# Redesigning a nanobody against an Enterococcus mRNA interferase

The target is an mRNA interferase from Enterococcus.

Target sequence: MVRQGDILFIDLNPTKGNEMAKKRPCVVVSNDYYNKSFNTVLVMPISSSKKYLEEKFVRSNAFQTVTETQKSKVQGTILCQHIRSVDLLHRSNLEVVDTVTAEMKERLSEITKYFF

Starting nanobody, numbered sequentially like the target: QVQLQESGGGLVQAGGSLRLSCAASERSLSDYVVGWFRQGPGKEREFAAAIFPDGVVFYYADSVKGRFTISRDNDKNTVYLQMNSLKPDDTAVYYCAAGRDIEFSRATKPESYSYWGQGTQVTVSS

Backbone model:
Amino acid sequence: MVRQGDILFIDLNPTKGNEMAKKRPCVVVSNDYYNKSFNTVLVMPISSSKKYLEEKFVRSNAFQTVTETQKSKVQGTILCQHIRSVDLLHRSNLEVVDTVTAEMKERLSEITKYFF
Amino acid sequence: QVQLQESGGGLVQAGGSLRLSCAASERSLSDYVVGWFRQGPGKEREFAAAIFPDGVVFYYADSVKGRFTISRDNDKNTVYLQMNSLKPDDTAVYYCAAGRDIEFSRATKPESYSYWGQGTQVTVSS
């Protein structure tokens, strides 16, 4: 069962415009009750682009640098503004590759307040 | 077809560092999982490290975790293995390999990879 904070490869295609595309690692940000109750989950993609290490991105809550995960298999920047509803069954193989720390999970939950 | 060429091997004293390179020709590695495998004297080939296409997901064997760092440079179509704190037991021929659509749990298995380099020798003296 996929839980809040889990990281999976998700096929984001098809997309248009400035939407993030391709199969890429994403973190599940919807909580466990939501994930159990519905056929879609909310995810945020992760990027390794070095531009997100620049100060203007590091200072923004929309860009969360990941240097530590529970299994130490993921590094990059969570692009919180690219939050998206996806059907995990049809867009992934449901294989969890890592999980964010408890601290990051709480931080991502707080960040969603800025969208609403 | 992907043609892979390793470089950067050599002789180094224990505690030293080497950086291996795996350069591809004819096709971009940007959609490929790239792995490093090694085979020491009298030993079976073993997994060392892998990097997934996005550069976000990594996989390290326990024996190298914390000492080796895998990375990629898309502009140079090259994957690197930075090897620090080398030990005599790291002595091996190092092979890079590439494959598409490799499931995370299968990235440690040589049979998951379609293309292989010819190998580069790393020798760590005490």

All structures and effects on binding here are computed estimates, untested by experiment.

## Step 1: D54Y+V56F

In the binder's CDR2 loop, D54 touches target P25 and hydrogen-bonds through its backbone to target S48. V56 nestles among the target's P25, I46, S47 and S48 and pairs backbones with Q75. How would you characterise the effect of making both aromatic?

Predicted binding suffers badly, and no reliable binding position emerges. The rings may be too bulky, though neither can be blamed individually. The starting design remains the running best.

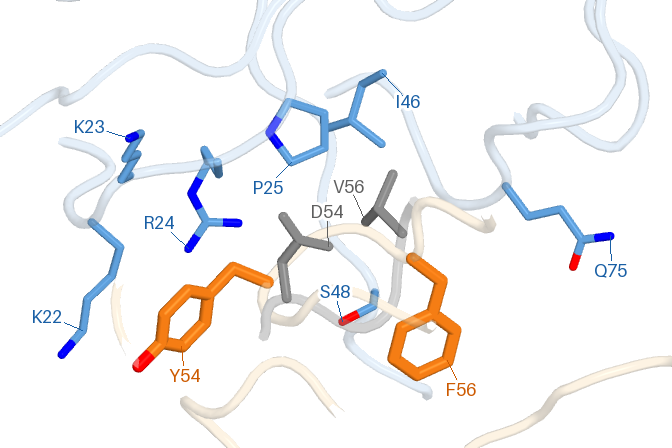
D54Y+V56F near target R24, P25, I46 and S48, with old side chains gray, new ones orange and target residues blue. In every panel, a dashed line is a polar contact in that particular model; some don't hold up in repeat predictions, and the text doesn't count them.

## Step 2: V57F

Binder V57 rests against F9 and P25, in the target's strands. Could you say whether a larger hydrophobic side chain is favourable here?

No, it is predicted to be very unfavourable, leaving the binder's placement uncertain. Valine probably fits a space too small for phenylalanine.

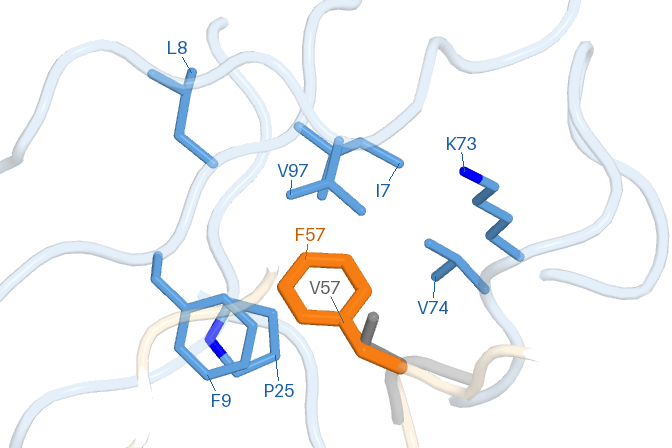
V57F near target F9, P25 and V74.

## Step 3: F52W

Binder F52, also in CDR2, leans on target F9. Does tryptophan represent an improvement?

Yes, modelled binding improves, and F52W enters the running best. W52 keeps the F9 contact, while binder F104 stops pressing against target E95. The broader ring may cover F9 better.

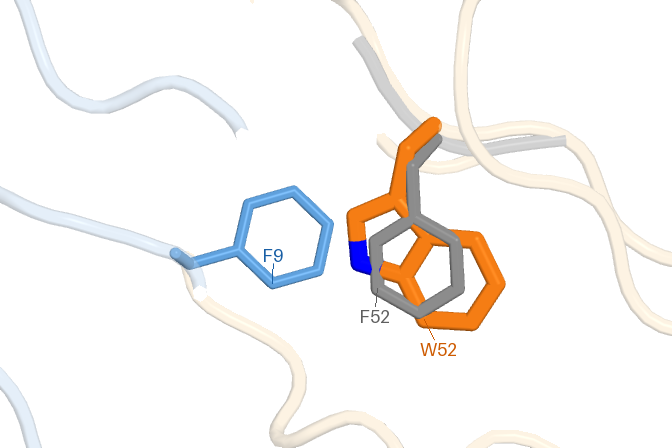
F52W beside target F9.

## Step 4: E103N

In the binder's CDR3 loop, E103 only grazes target N93 and E95. What does a neutral amide do to binding?

Predicted binding is essentially unaltered. N103 hydrogen-bonds to target N93, but an exposed bond may gain little over bonding with water. E103 stays.

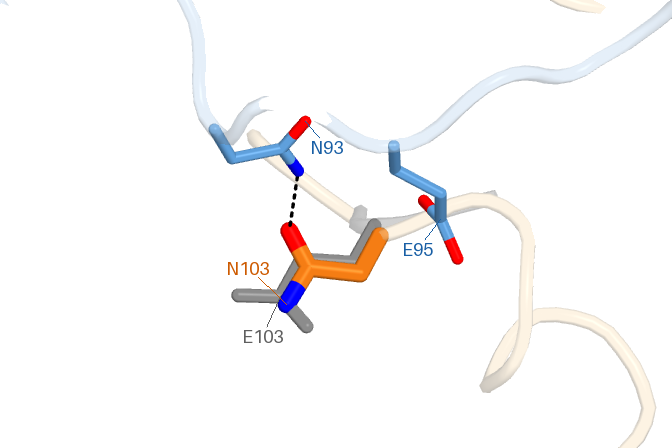
E103N beside target N93 and E95.

## Step 5: D54N

Binder D54 meets target P25 and S48. Is it favourable to keep its shape but remove its charge?

No, the prediction is far worse, with no dependable arrangement of the complex. Since size hardly changes, the negative charge probably matters, plausibly because target K22, K23 and R24 lie nearby.

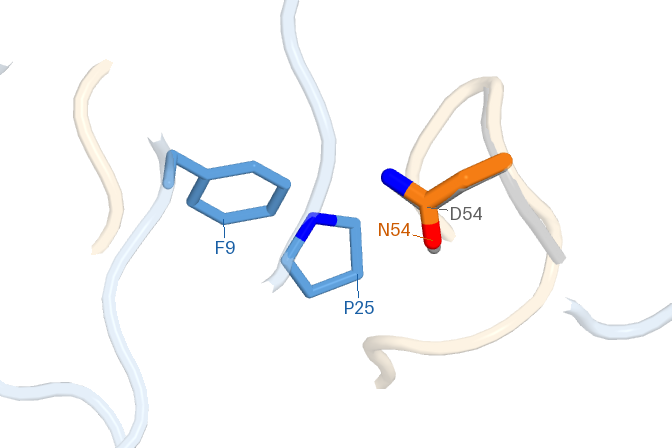
D54N near target F9 and P25.

## Step 6: F58Y

Binder F58 in CDR2 pairs its backbone with that of target K73. Does adding a hydroxyl improve the design?

No, it is a predicted regression. Yet Y58 keeps the pairing, touches target S72, K73, V74 and Q75, and hydrogen-bonds to Q75 and the S72 backbone. Binder Y59 also reaches K73. These contacts do not explain the decline, although taking a polar group out of water has a cost.

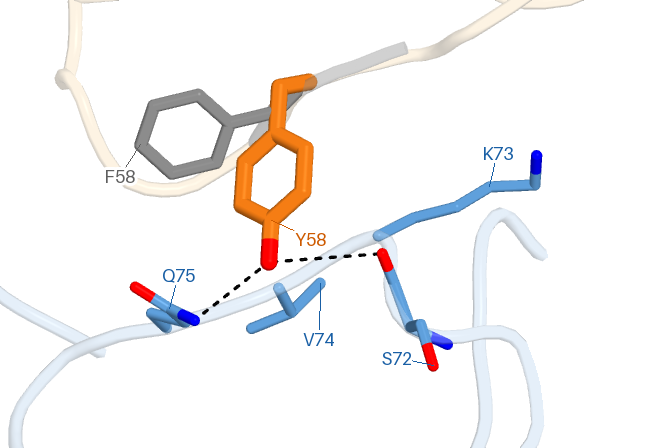
F58Y beside target S72, K73, V74 and Q75.

## Step 7: F58E

F58 still holds target K73 through the backbone. How does binding respond to an acid near that lysine?

It suffers heavily in the model, which cannot place the binder with confidence. Despite the nearby positive charge, this position seems to prefer a nonpolar side chain.

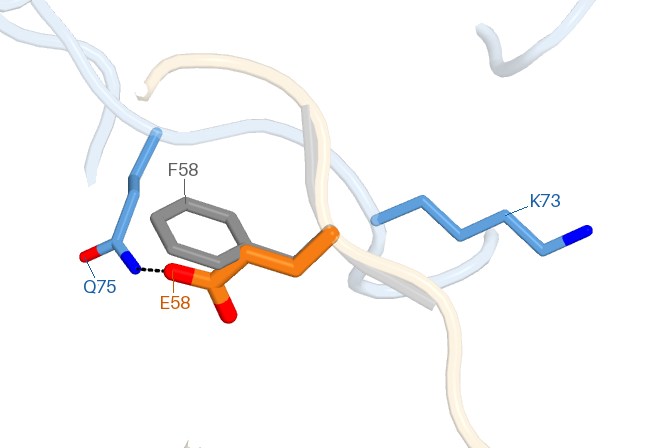
F58E near target K73 and Q75.

## Step 8: V57M+F58Q

Binder V57 touches target F9 and P25, and F58 pairs with target K73. Would you call two flexible replacements favourable?

The prediction is strongly unfavourable, and the docking is unreliable. Extra length at 57 or polarity at 58 could be responsible, but the pair cannot be separated. Both are dropped.

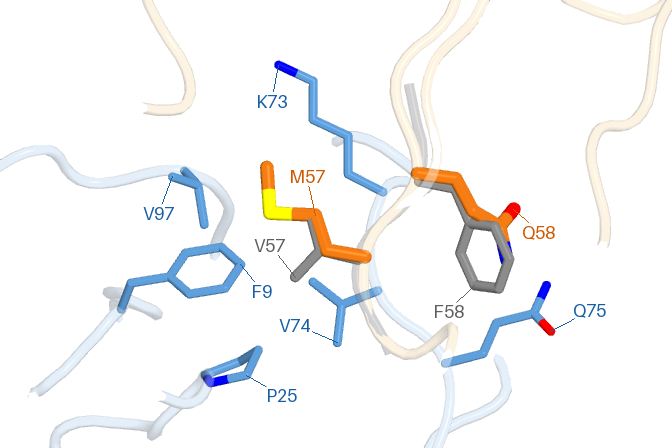
V57M+F58Q near target F9, P25, K73 and Q75.

## Step 9: F104V

Binder F104 in CDR3 lies against target K73 and V97, its backbone hydrogen-bonded to target E95. Is a smaller side chain an improvement?

Yes, predicted binding improves, and F104V joins F52W in the running best. Valine keeps those contacts. Binder Y59 now touches target K73, binder D101 forms a salt bridge with target K23, and binder E103 hydrogen-bonds to target N93. Less bulk may let both loops settle closer.

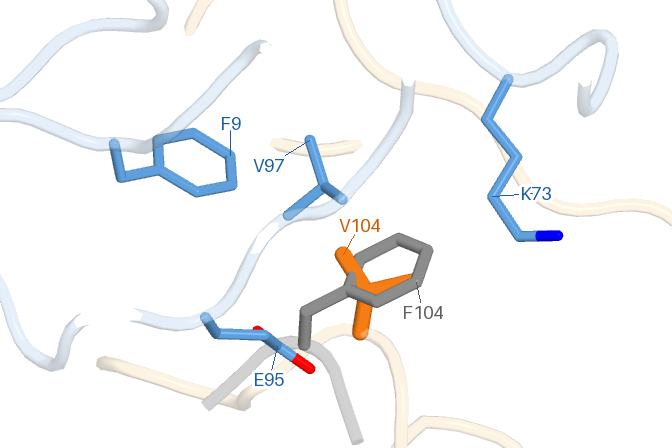
F104V near target K73, E95 and V97.

## Step 10: D54K

Binder D54 still contacts target P25 and S48. What is the effect of reversing its charge?

Computed binding suffers greatly, with no trustworthy pose. Repulsion from the target's K22, K23 and R24 is a likely reason, consistent with D54N.

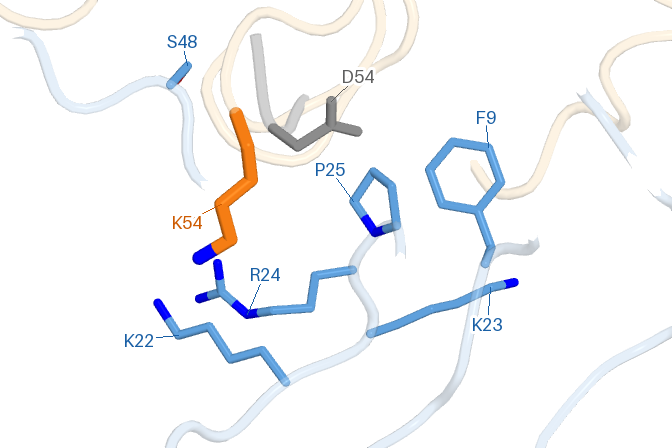
D54K, laid onto the earlier design's pose, near target K22, K23, R24 and P25.

## Step 11: F58L

Binder F58 contributes its backbone bond to target K73. Could you say whether exchanging the ring for leucine is favourable?

It is predicted to be neutral. L58 keeps the bond and touches target Q75, which also hydrogen-bonds to the backbone of binder G55, but the bridge from binder D101 to target K23 disappears. Nonpolar character seems to matter more than aromaticity. F58 stays.

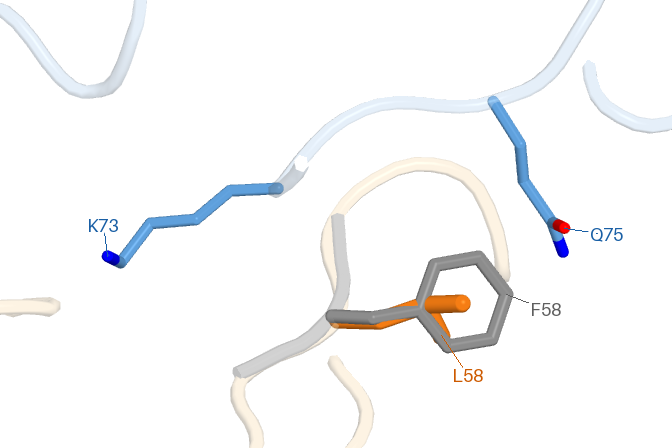
F58L beside target K73 and Q75.

## Step 12: D54E+E103R

Binder D54 contacts target P25 and S48. Binder E103 hydrogen-bonds to target N93 but sits near the like-charged E95. Does lengthening one acid and reversing the other's charge improve binding?

Yes, the model favours the pair, and both enter the running best. E54 keeps the S48 bond and trades P25 for contact and a salt bridge with target R24. R103 lies along target N93 and E95, hydrogen-bonding to the N93 backbone. Better charge matching at both sites is plausible, but this step cannot apportion credit.

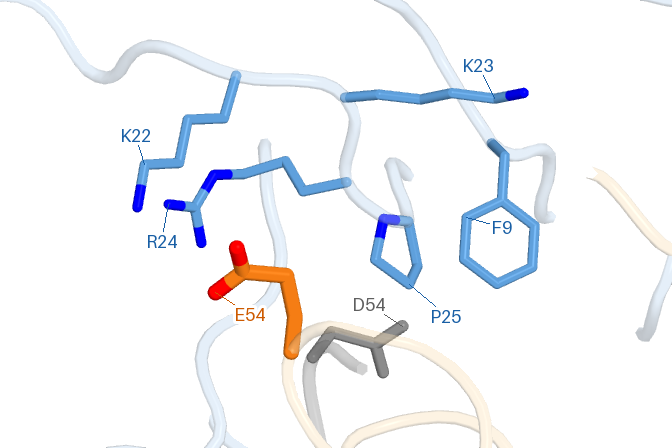
D54E near target K22, K23, R24 and P25.

## Step 13: V104R

Binder V104 touches target K73 and V97 and bonds through its backbone to target E95. How does another arginine near E95 affect binding?

Predicted binding suffers severely, and the binder finds no convincing position. A long, charged side chain probably suits neither hydrophobic V97 nor positive K73.

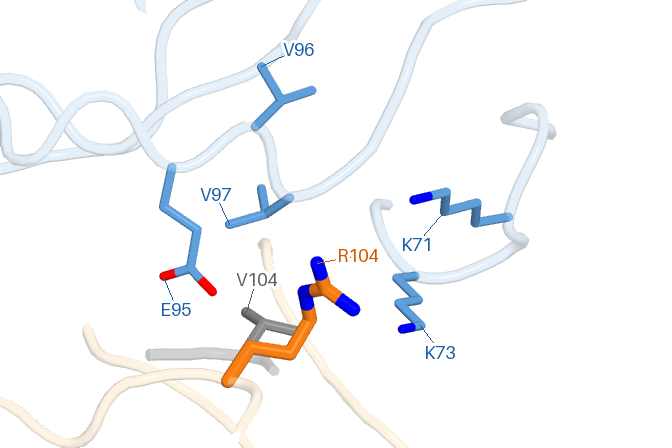
V104R near target K71, K73, E95 and V97.

## Step 14: V56Y

Binder V56 sits among target P25, I46, S47 and S48, its backbone paired with Q75. Is tyrosine a favourable change?

No, it is very unfavourable in the prediction, which yields no credible complex. As with the variant containing V56F, a ring may overfill this hollow.

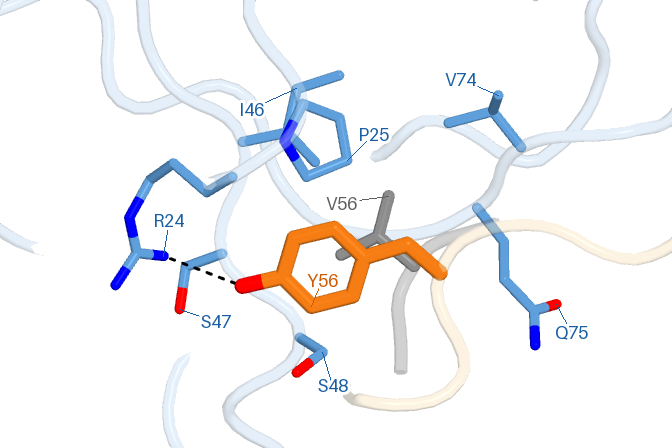
V56Y near target P25, I46, S47, S48 and Q75.

## Step 15: R106G+S112E

Neither R106 nor S112, both in the binder's CDR3, touches the target consistently. Does this variant represent an improvement?

No, predicted binding is neither better nor worse. The new residues also make no lasting contact, which probably explains the indifference. Neither is kept.

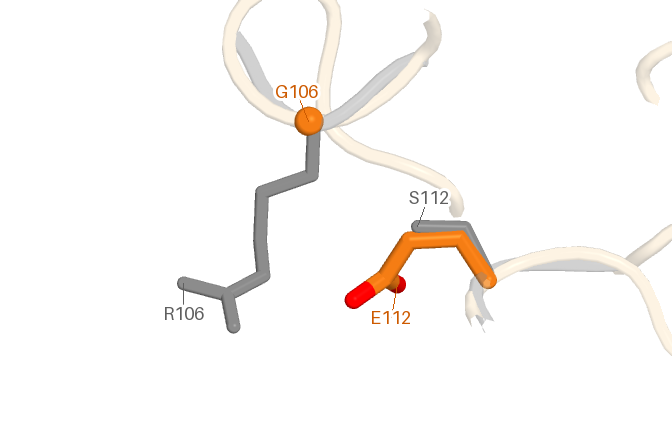
R106G+S112E, with no target residue close enough to be drawn.

## Step 16: V57Y

Binder V57 rests on target F9 and P25. What happens to binding with a ring that can also hydrogen-bond?

It suffers greatly in the prediction. Y57 keeps F9, reaches target K73, V74 and V97, and hydrogen-bonds to the V97 backbone. However, it leaves P25, and binder V104 loses target K73. As in the other enlargements at 57, bulk probably disturbs the fit.

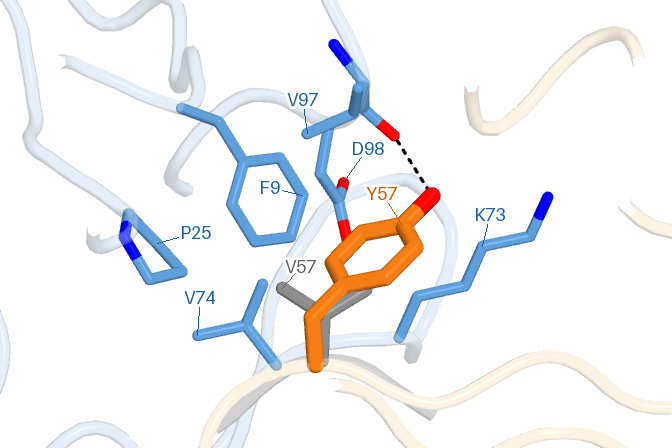
V57Y near target F9, P25, K73, V74 and V97.

## Step 17: R103N

Binder R103 lies along target N93 and E95 and bonds to the N93 backbone. Would you expect asparagine to be favourable here?

No, the predicted loss is large. N103 only brushes those residues, and binder S105 loses a hydrogen bond to E95, although binder V104 now presses against it. Asparagine merely matched glutamate earlier, so arginine's reach and positive charge probably offer something both lack. R103 stays.

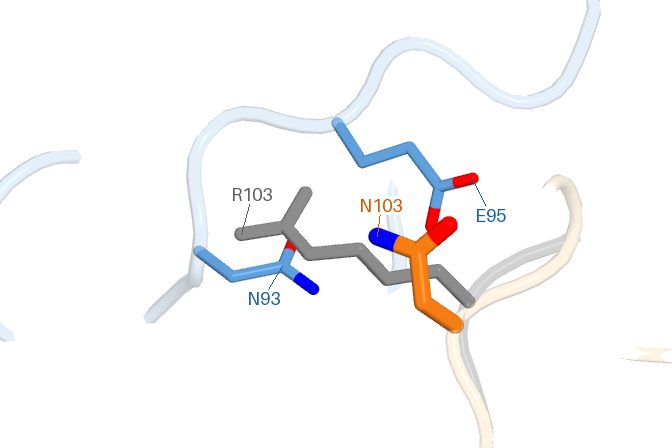
R103N beside target N93 and E95.

## What this target wants from a binder

The best design overall carries F52W+D54E+E103R+F104V. It is predicted to bind far better than the start, with a confidently modelled interface.

Final sequence: QVQLQESGGGLVQAGGSLRLSCAASERSLSDYVVGWFRQGPGKEREFAAAIWPEGVVFYYADSVKGRFTISRDNDKNTVYLQMNSLKPDDTAVYYCAAGRDIRVSRATKPESYSYWGQGTQVTVSS

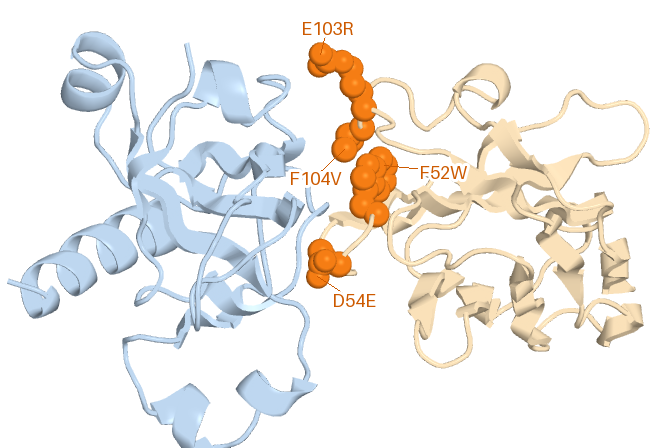
The final complex, with the target pale blue, the binder pale orange and side chains that differ from the start as orange spheres.

In the binder's CDR2, the predictions favour tryptophan at 52 against target F9 and an acid at 54, where glutamate reaches target R24. They favour compact valines at 56 and 57 around target P25, and nonpolar phenylalanine or leucine at 58. The backbones of 56 and 58 pair with target Q75 and K73, and binder Y59 also leans on K73.

In CDR3, they favour arginine at 103 beside target N93 and E95, and a small hydrophobic residue at 104 against target K73 and V97. Binder D101 bridges to target K23, and binder S105 hydrogen-bonds to E95, though neither was varied.

The predictions argue against enlarging 56 or 57, removing the negative charge at 54, making 58 polar, shortening R103 to asparagine, or placing arginine at 104. As the tyrosines at 57 and 58 show, extra contacts alone do not ensure better predicted binding.